# Substitutions in a minibinder against CutA

The target is the bacterial divalent-cation tolerance protein CutA.

Target sequence: MSSRKIVLAYCTFPDRETAARICEILVREGTIACANVTTPHLAIYAWQGQVHKEEESAAWLKTTTTKKAALKERIRAIHPYQNPCLIFLDICDGLPDFLKWVYVQSL

Starting binder: GEETKKFAKAMKKFFDEEMKGDDKEVKEWVLDENEKDSEELVRVFIKNNGFEEVPFEEALKIFKKLAKEYKALQ

Backbone model:
């Protein structure tokens, strides 16, 4: 079992401006410590028997295990998609001062 | 005051929960006696958990007292 308190989340958005606006809200609320909003990317997925290609933007969110539930609830409340991509990855290690900073900012 | 008592209870619960875990680094971060680190932790905790009405210096004193008590327990 991982003893790390810090988690990384990956979330996608319809465009960079939406990603930035939502991430700013999450940081202000303390739901996440920080976010890295990416340049647009091509999303490829299957739906109703067809392969779709759409431009999206993503964000990498840094927060704590304790905040996962709050993050899920806030994304459902303010994200424009009905079923947005939000998934979590455990962090096995990192620079100690940075991990501490994420922990403190997400209390 | 009543808000300060609520903060003290919330802070004690926070220490209880963080010390139950076996994450050595988290325990070190919470029990750190560095003044600036303690001030930042308390400031963020107050903001994110709705304790803005509690005087900061009182909140900081409560945090430091708990940190010393929990550190003494190992």
């Amino acid at each position: 079992m991982s003893s790390r308190k810090i988690v990384l989340a990956y979330c996608t958005f319809p465009d960079r401006e939406t990603a930035a606006r939502i991430c700013e809200i999450l940081v202000r609320e303390g739901t996440i410590a920080c976010a890295n909003v990416t340049t647009p990317h091509l999303a490829i997925y299957a739906w109703q028997g067809q392969v779709h290609k759409e431009e999206e933007s993503a964000a990498w969110l840094k927060t704590t295990t304790t905040k996962k539930a709050a993050l899920k609830e806030r994304i459902r409340a303010i994200h424009p998609y009905q079923n947005p991509c939000l998934i979590f990855l455990d962090i096995c290690d990192g620079l100690p001062d940075f991990l501490k900073w994420v922990y403190v900012q997400s209390l | 005051g009543e808000e300060t008592k609520k903060f003290a209870k919330a802070m004690k619960k926070f220490f209880d929960e963080e010390m139950k875990g076996d994450d050595k680094e988290v325990k070190e971060w919470v029990l750190d006696e560095n003044e600036k680190d303690s001030e930042e932790l308390v400031r963020v905790f107050i903001k994110n958990n709705g304790f803005e009405e509690v005087p900061f210096e009182e909140a900081l004193k409560i945090f430091k007292k708990l940190a010393k008590e929990y550190k003494a327990l190992q």

All structures and outcomes here are computed predictions, untested by experiment.

## Step 1: D23N+K47N

D23N+K47N was predicted to impair binding severely. The binder's loop residue Asp23 had only grazed the target's Arg4 and Lys5, while Lys47, in helix 3, had hydrogen-bonded to the target's Arg28 backbone. Asparagine may be too short for that bond, but the variant had no reliable pose to inspect. Like any pair that fared worse, these substitutions were dropped.

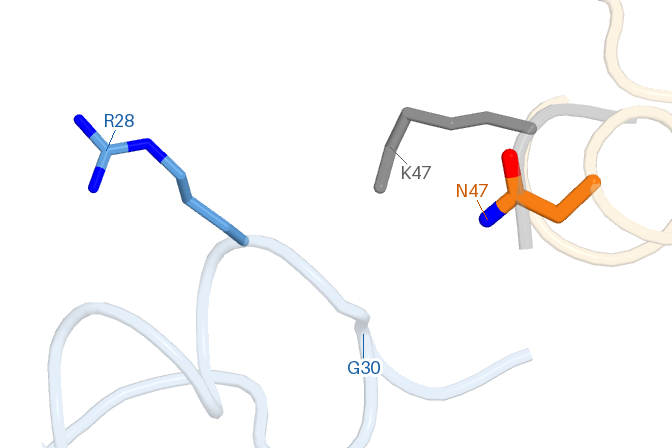
K47N near target Arg28 and Gly30, with the variant overlaid on the earlier pose, the old side chain gray, the new orange and target residues blue. Dashes in these pictures mark polar contacts in a single prediction; only those that persist from model to model count as bonds in the text.

## Step 2: D22E+D37R

Predicted binding suffered greatly with D22E+D37R. Binder position 22 made no steady contact before or after. In helix 3, Arg37 gave up the salt bridge from Asp37 to the target's Lys100, and the binder's Asp32 lost its own bridge there. Repulsion between like charges is a plausible cause.

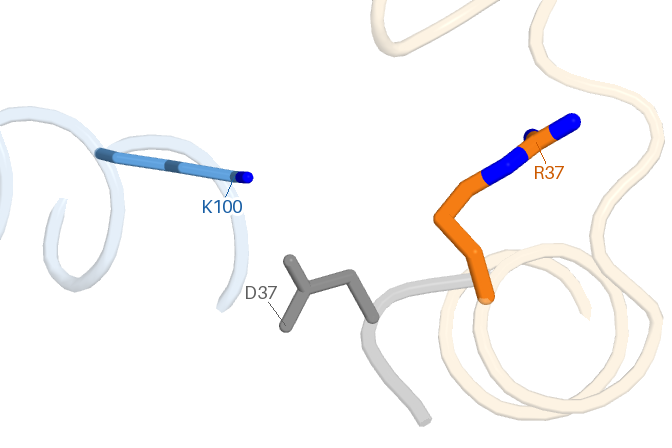
D37R beside target Lys100.

## Step 3: V30W+K47N

V30W+K47N was predicted to impair binding sharply. In helix 2, Trp30 kept valine's contact with the target's Tyr103 and reached Leu107, but the binder's Val26 lost Tyr103, perhaps displaced by the bulky ring. Asn47 could not hold the hydrogen bond to the target's Arg28.

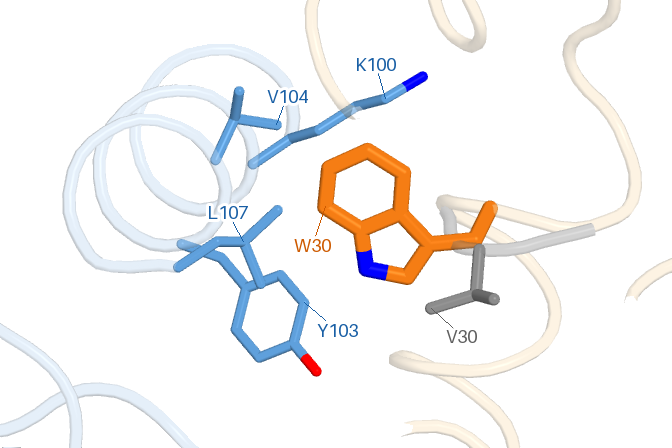
V30W among target Lys100, Tyr103, Val104 and Leu107.

## Step 4: L41I+V44A

L41I+V44A, both in helix 3, was predicted to impair binding. Ile41 added the target's Val104 to leucine's contact with Leu107. Ala44 kept Val104 but lost Gln105, as did the binder's Glu40, which had hydrogen-bonded to it. Alanine probably left this surface underfilled.

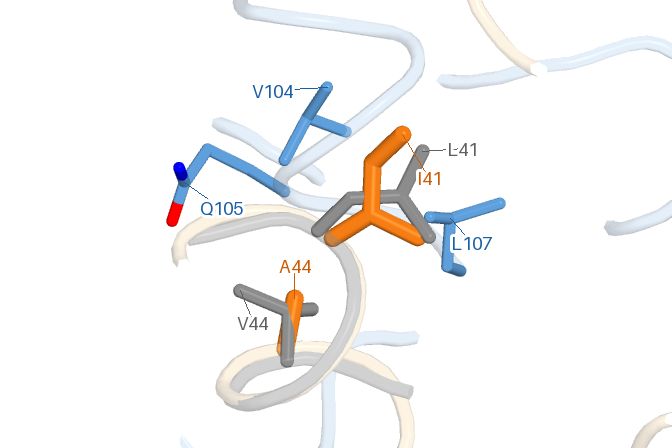
V44A and L41I facing target Val104, Gln105 and Leu107.

## Step 5: E25A+L41Y

E25A+L41Y was predicted to improve binding and became the best design so far. Where Leu41 had rested only on the target's Leu107, the broader tyrosine ring also covered Val104 and Lys100. In helix 2, Ala25 met the target's Met1, whereas glutamate had lacked a steady partner, and the binder's Asp23 gained a hydrogen bond to Ser3. Either substitution could have helped, and both were carried forward.

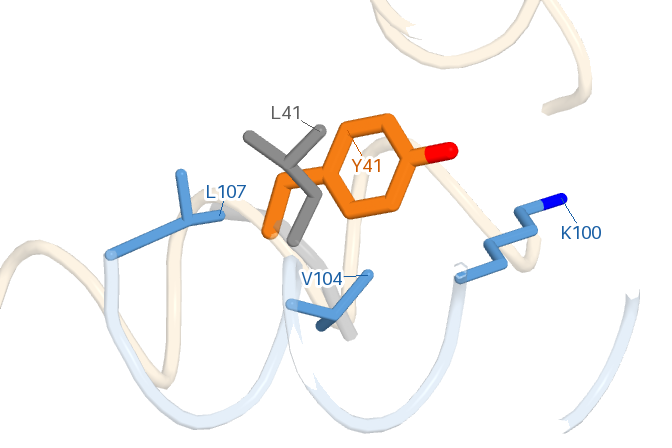
L41Y against target Lys100, Val104 and Leu107.

## Step 6: F45Y+N48L

With F45Y+N48L in helix 3, predicted binding fell steeply. Asn48 had hydrogen-bonded to the backbone of the target's Gln105 and Leu107. Leucine touched Gly30 and Leu107 but has no polar side-chain group to replace those bonds. Tyr45 also largely lost phenylalanine's contact with Leu107.

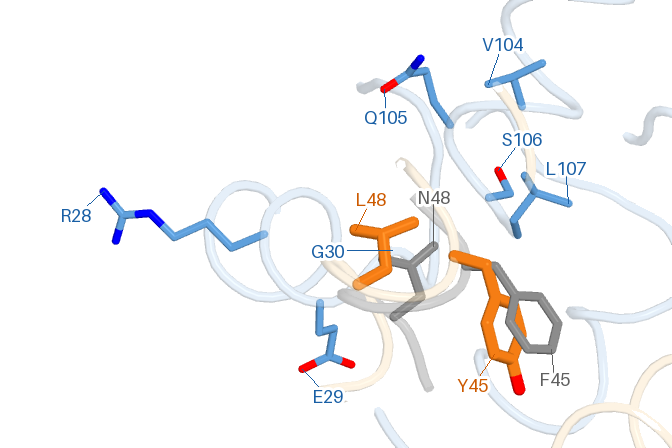
N48L and F45Y near target Gly30, Gln105 and Leu107.

## Step 7: F14I+E18M

F14I+E18M, in helix 1, was predicted to impair binding badly, and gave no trustworthy pose. Phe14 had lain against the target's Leu107, while Glu18 had formed a salt bridge with Lys5 and a hydrogen bond to Tyr103. Uncharged methionine is poorly suited to either polar role.

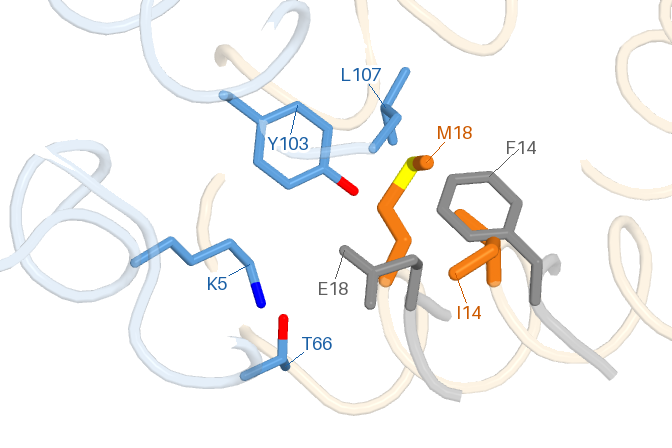
E18M and F14I near target Lys5, Tyr103 and Leu107.

## Step 8: E18S+V26I

A large predicted impairment followed E18S+V26I. Ser18 still hydrogen-bonded to the target's Tyr103, but no longer packed against it or bridged to Lys5. Ile26 kept valine's contacts with both residues, which made the smaller, neutral serine the likelier cause.

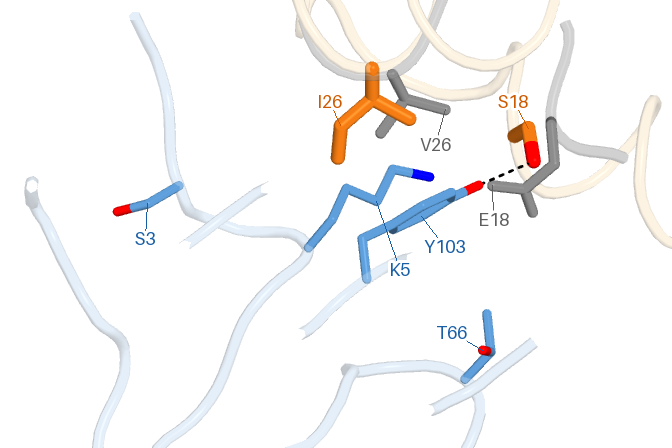
V26I and E18S beside target Lys5 and Tyr103.

## Step 9: K24Q+N48F

K24Q+N48F was predicted to impair binding heavily, leaving the pose uncertain. Lys24, in helix 2, had only brushed the target's Met1. More was probably lost at binder position 48, where phenylalanine cannot supply asparagine's hydrogen bonds to the target backbone.

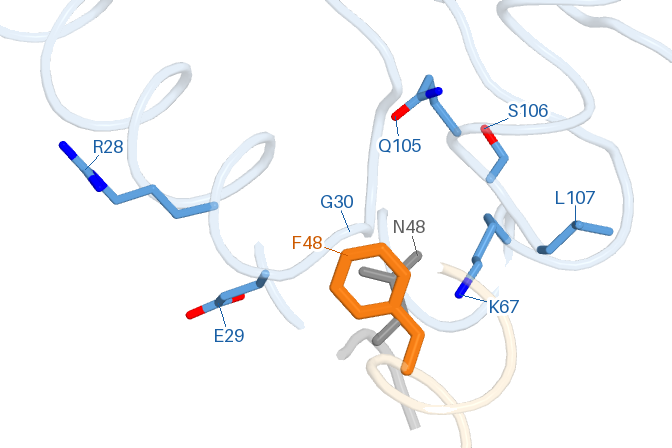
N48F near target Gly30, Gln105 and Leu107.

## Step 10: D23F+K24P

Binding was predicted to be much impaired by D23F+K24P. Phe23 leaned on the target's Lys5 in place of aspartate's hydrogen bond to Ser3, and the binder's Ala25 lost Met1. Pro24 had no steady partner and may have reshaped the start of helix 2.

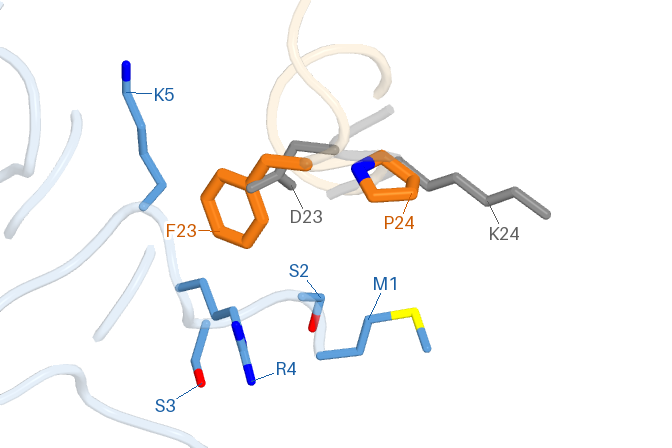
D23F and K24P along target Met1 to Lys5.

## Step 11: W29E+N49K

W29E+N49K was predicted to impair binding severely, with no dependable pose. Trp29, in helix 2, had covered the target's Leu99, Lys100 and Tyr103, a largely nonpolar surface that a smaller, charged glutamate would probably cover poorly. Binder Asn49 had made only marginal contact with Leu107.

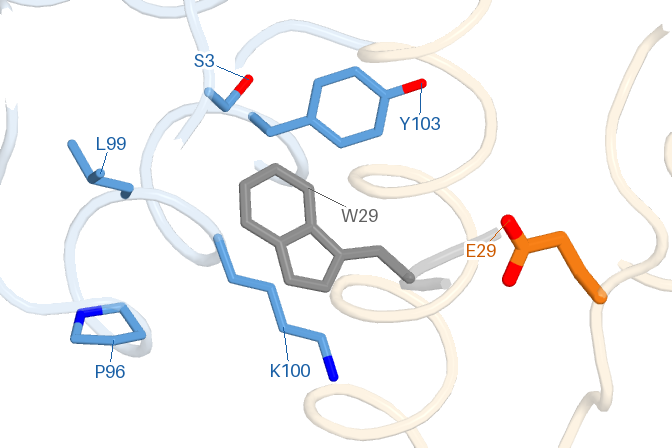
W29E near target Leu99, Lys100 and Tyr103, with the variant overlaid on the earlier pose.

## Step 12: E18D+K47L

E18D+K47L brought a large predicted loss of binding. Asp18 kept its charge and the hydrogen bond to the target's Tyr103, yet lost the Lys5 salt bridge, suggesting that glutamate's length mattered too. Nonpolar Leu47 gave up the hydrogen bond to the target's Arg28.

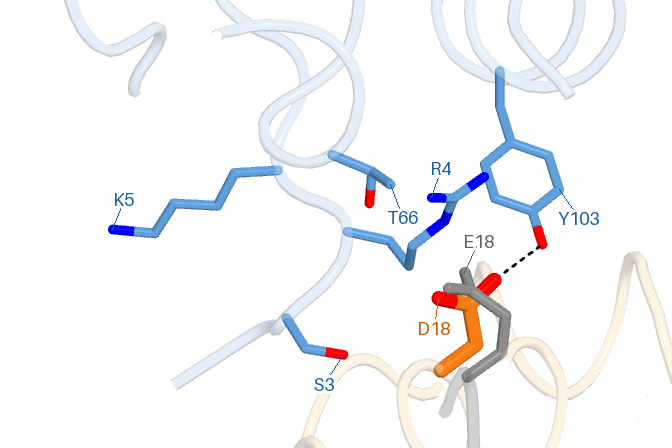
E18D beside target Lys5 and Tyr103.

## Step 13: F14Y+Y41K

F14Y+Y41K was predicted to impair binding greatly. Tyr14 stayed on the target's Leu107 and added a hydrogen bond to Tyr103. Lys41 kept Leu107 but lost Lys100 and Val104, plausibly because it replaced a broad ring with a thin chain whose charge Lys100 repelled.

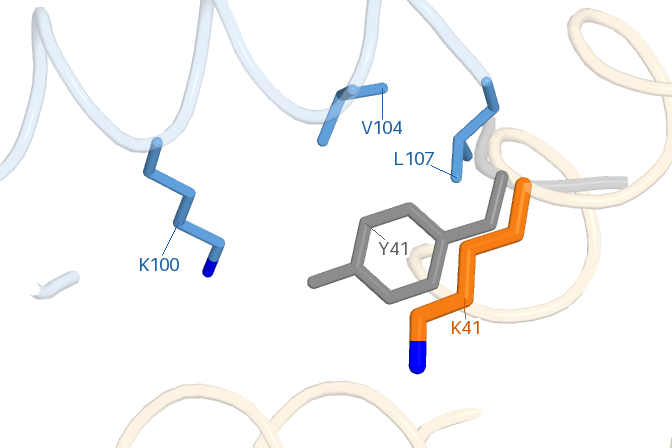
Y41K facing target Lys100, Val104 and Leu107.

## Step 14: D37E+V44A

Predicted binding dropped sharply with D37E+V44A. Glu37 preserved the salt bridge to the target's Lys100. As in step 4, both Ala44 and the binder's Glu40 lost their hold on Gln105, again suggesting that alanine was too small.

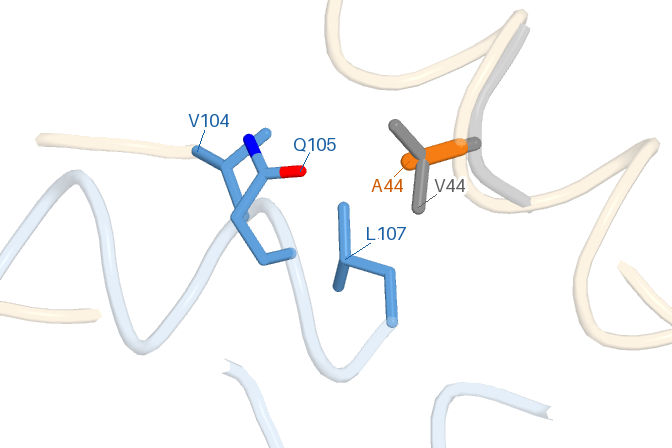
V44A near target Val104, Gln105 and Leu107.

## Step 15: F14L+V26T

F14L+V26T was predicted to impair binding by a wide margin. Leu14 still met the target's Leu107, and Thr26 still met Lys5 and Tyr103, so the contacts did not explain the result. Both substitutions reduce nonpolar surface, which may have contributed.

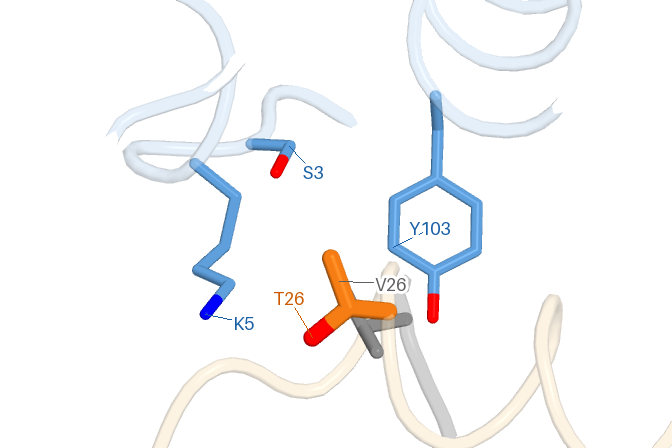
V26T beside target Ser3, Lys5 and Tyr103.

## Step 16: E40D+N48Q

For E40D+N48Q, the prediction was severely impaired binding and no reliable pose. Glu40 had hydrogen-bonded to the target's Gln105 side of the site, and Asn48 to the backbone of Gln105 and Leu107. Each substitution kept the functional group but changed its reach, possibly spoiling the geometry of those bonds.

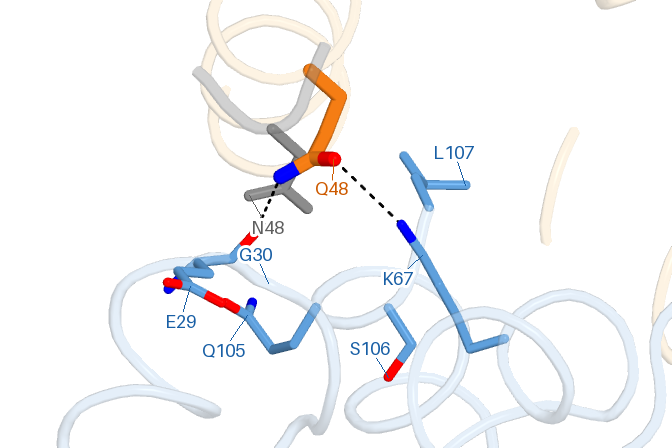
N48Q near target Gln105, Ser106 and Leu107.

## Step 17: D23N+N48D

D23N+N48D was predicted to impair binding badly, and the pose was again unresolved. Asp23 had hydrogen-bonded to the target's Ser3, and asparagine removed its charge near Arg4 and Lys5. Asp48 matches asparagine in size, but its side chain cannot donate hydrogen bonds to backbone carbonyls.

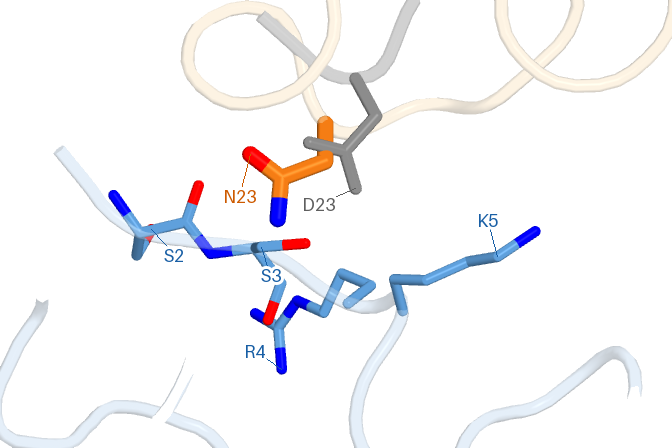
D23N near target Ser3, Arg4 and Lys5, with the variant overlaid on the earlier pose.

## Step 18: D23Y+V26Y

D23Y+V26Y led to far poorer predicted binding. Neither tyrosine found a steady partner, whereas Asp23 had held the target's Ser3 and Val26 had sat against Lys5 and Tyr103. The rings were probably too bulky for this corner.

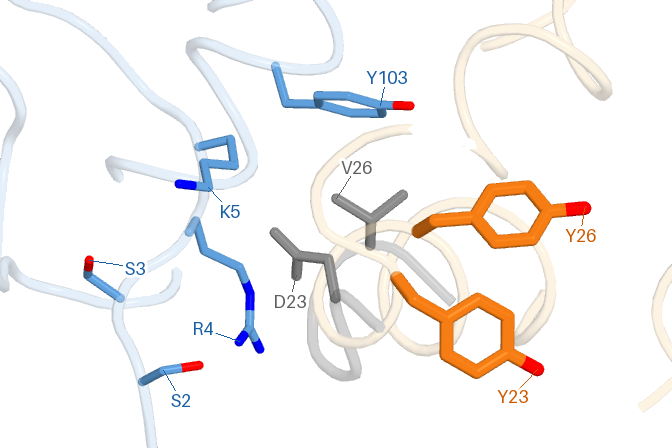
D23Y and V26Y near target Ser3, Lys5 and Tyr103.

## Step 19: E40W+V44I

E40W+V44I was predicted to improve binding, and both substitutions were kept. Trp40 retained glutamate's contact with the target's Val104 and hydrogen bond to Gln105, while also reaching Trp101. Ile44 met Val104 and Gln105 as valine had, and the binder's Tyr41 gained a hydrogen bond to Lys100. Fuller nonpolar packing may explain the gain, though neither substitution was tried alone.

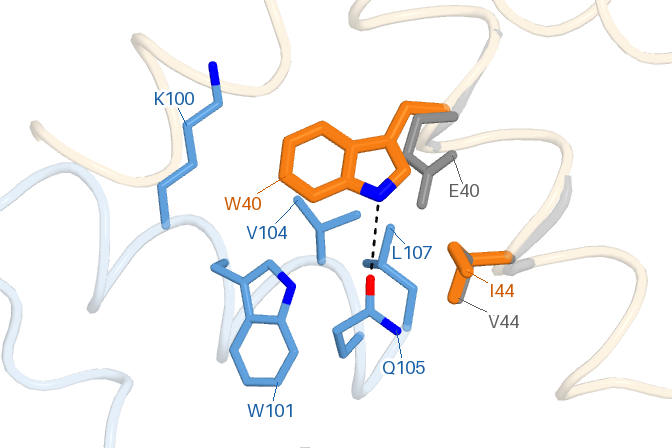
E40W and V44I against target Trp101, Val104 and Gln105.

## The resulting design

The best design overall carried E25A+E40W+L41Y+V44I. It had a confidently modelled interface and was predicted to bind far better than the start.

Final binder: GEETKKFAKAMKKFFDEEMKGDDKAVKEWVLDENEKDSEWYVRIFIKNNGFEEVPFEEALKIFKKLAKEYKALQ

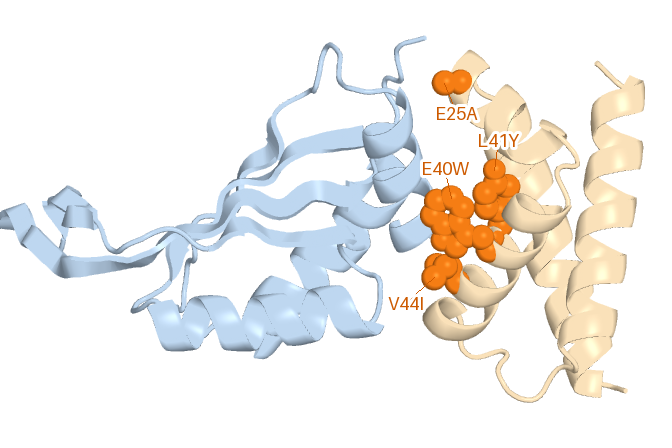
The final complex, with the target pale blue, the binder pale orange and side chains that differ from the start as orange spheres.

## What CutA wants from a binder

Because substitutions came in pairs, preferences at single positions are inferences. The predictions favored broad nonpolar coverage of the target's C-terminal helix and the adjoining Leu107. Binder Trp40, Tyr41 and Ile44 surrounded the target's Val104, while Val26, Trp29 and Val30 met Tyr103, and Phe14 and Phe45 met Leu107. Small Ala25 lay against the target's Met1.

Around this core, the predictions favored polar side chains of the right charge and length: binder Glu18 for the target's Lys5 and Tyr103, Asp23 for Ser3, and an acid at 37 for Lys100. Binder Lys47 bonded to the target backbone at Arg28, and Asn48 at Gln105 and Leu107.

They disfavored positive charge at binder positions 37 and 41, large rings at 23, 26 and 30, glutamate at 29 and alanine at 44. Every variant that replaced the binder's Phe14, Glu18, Asp23, Val26, Lys47 or Asn48 was predicted to bind much worse, even when the change looked conservative.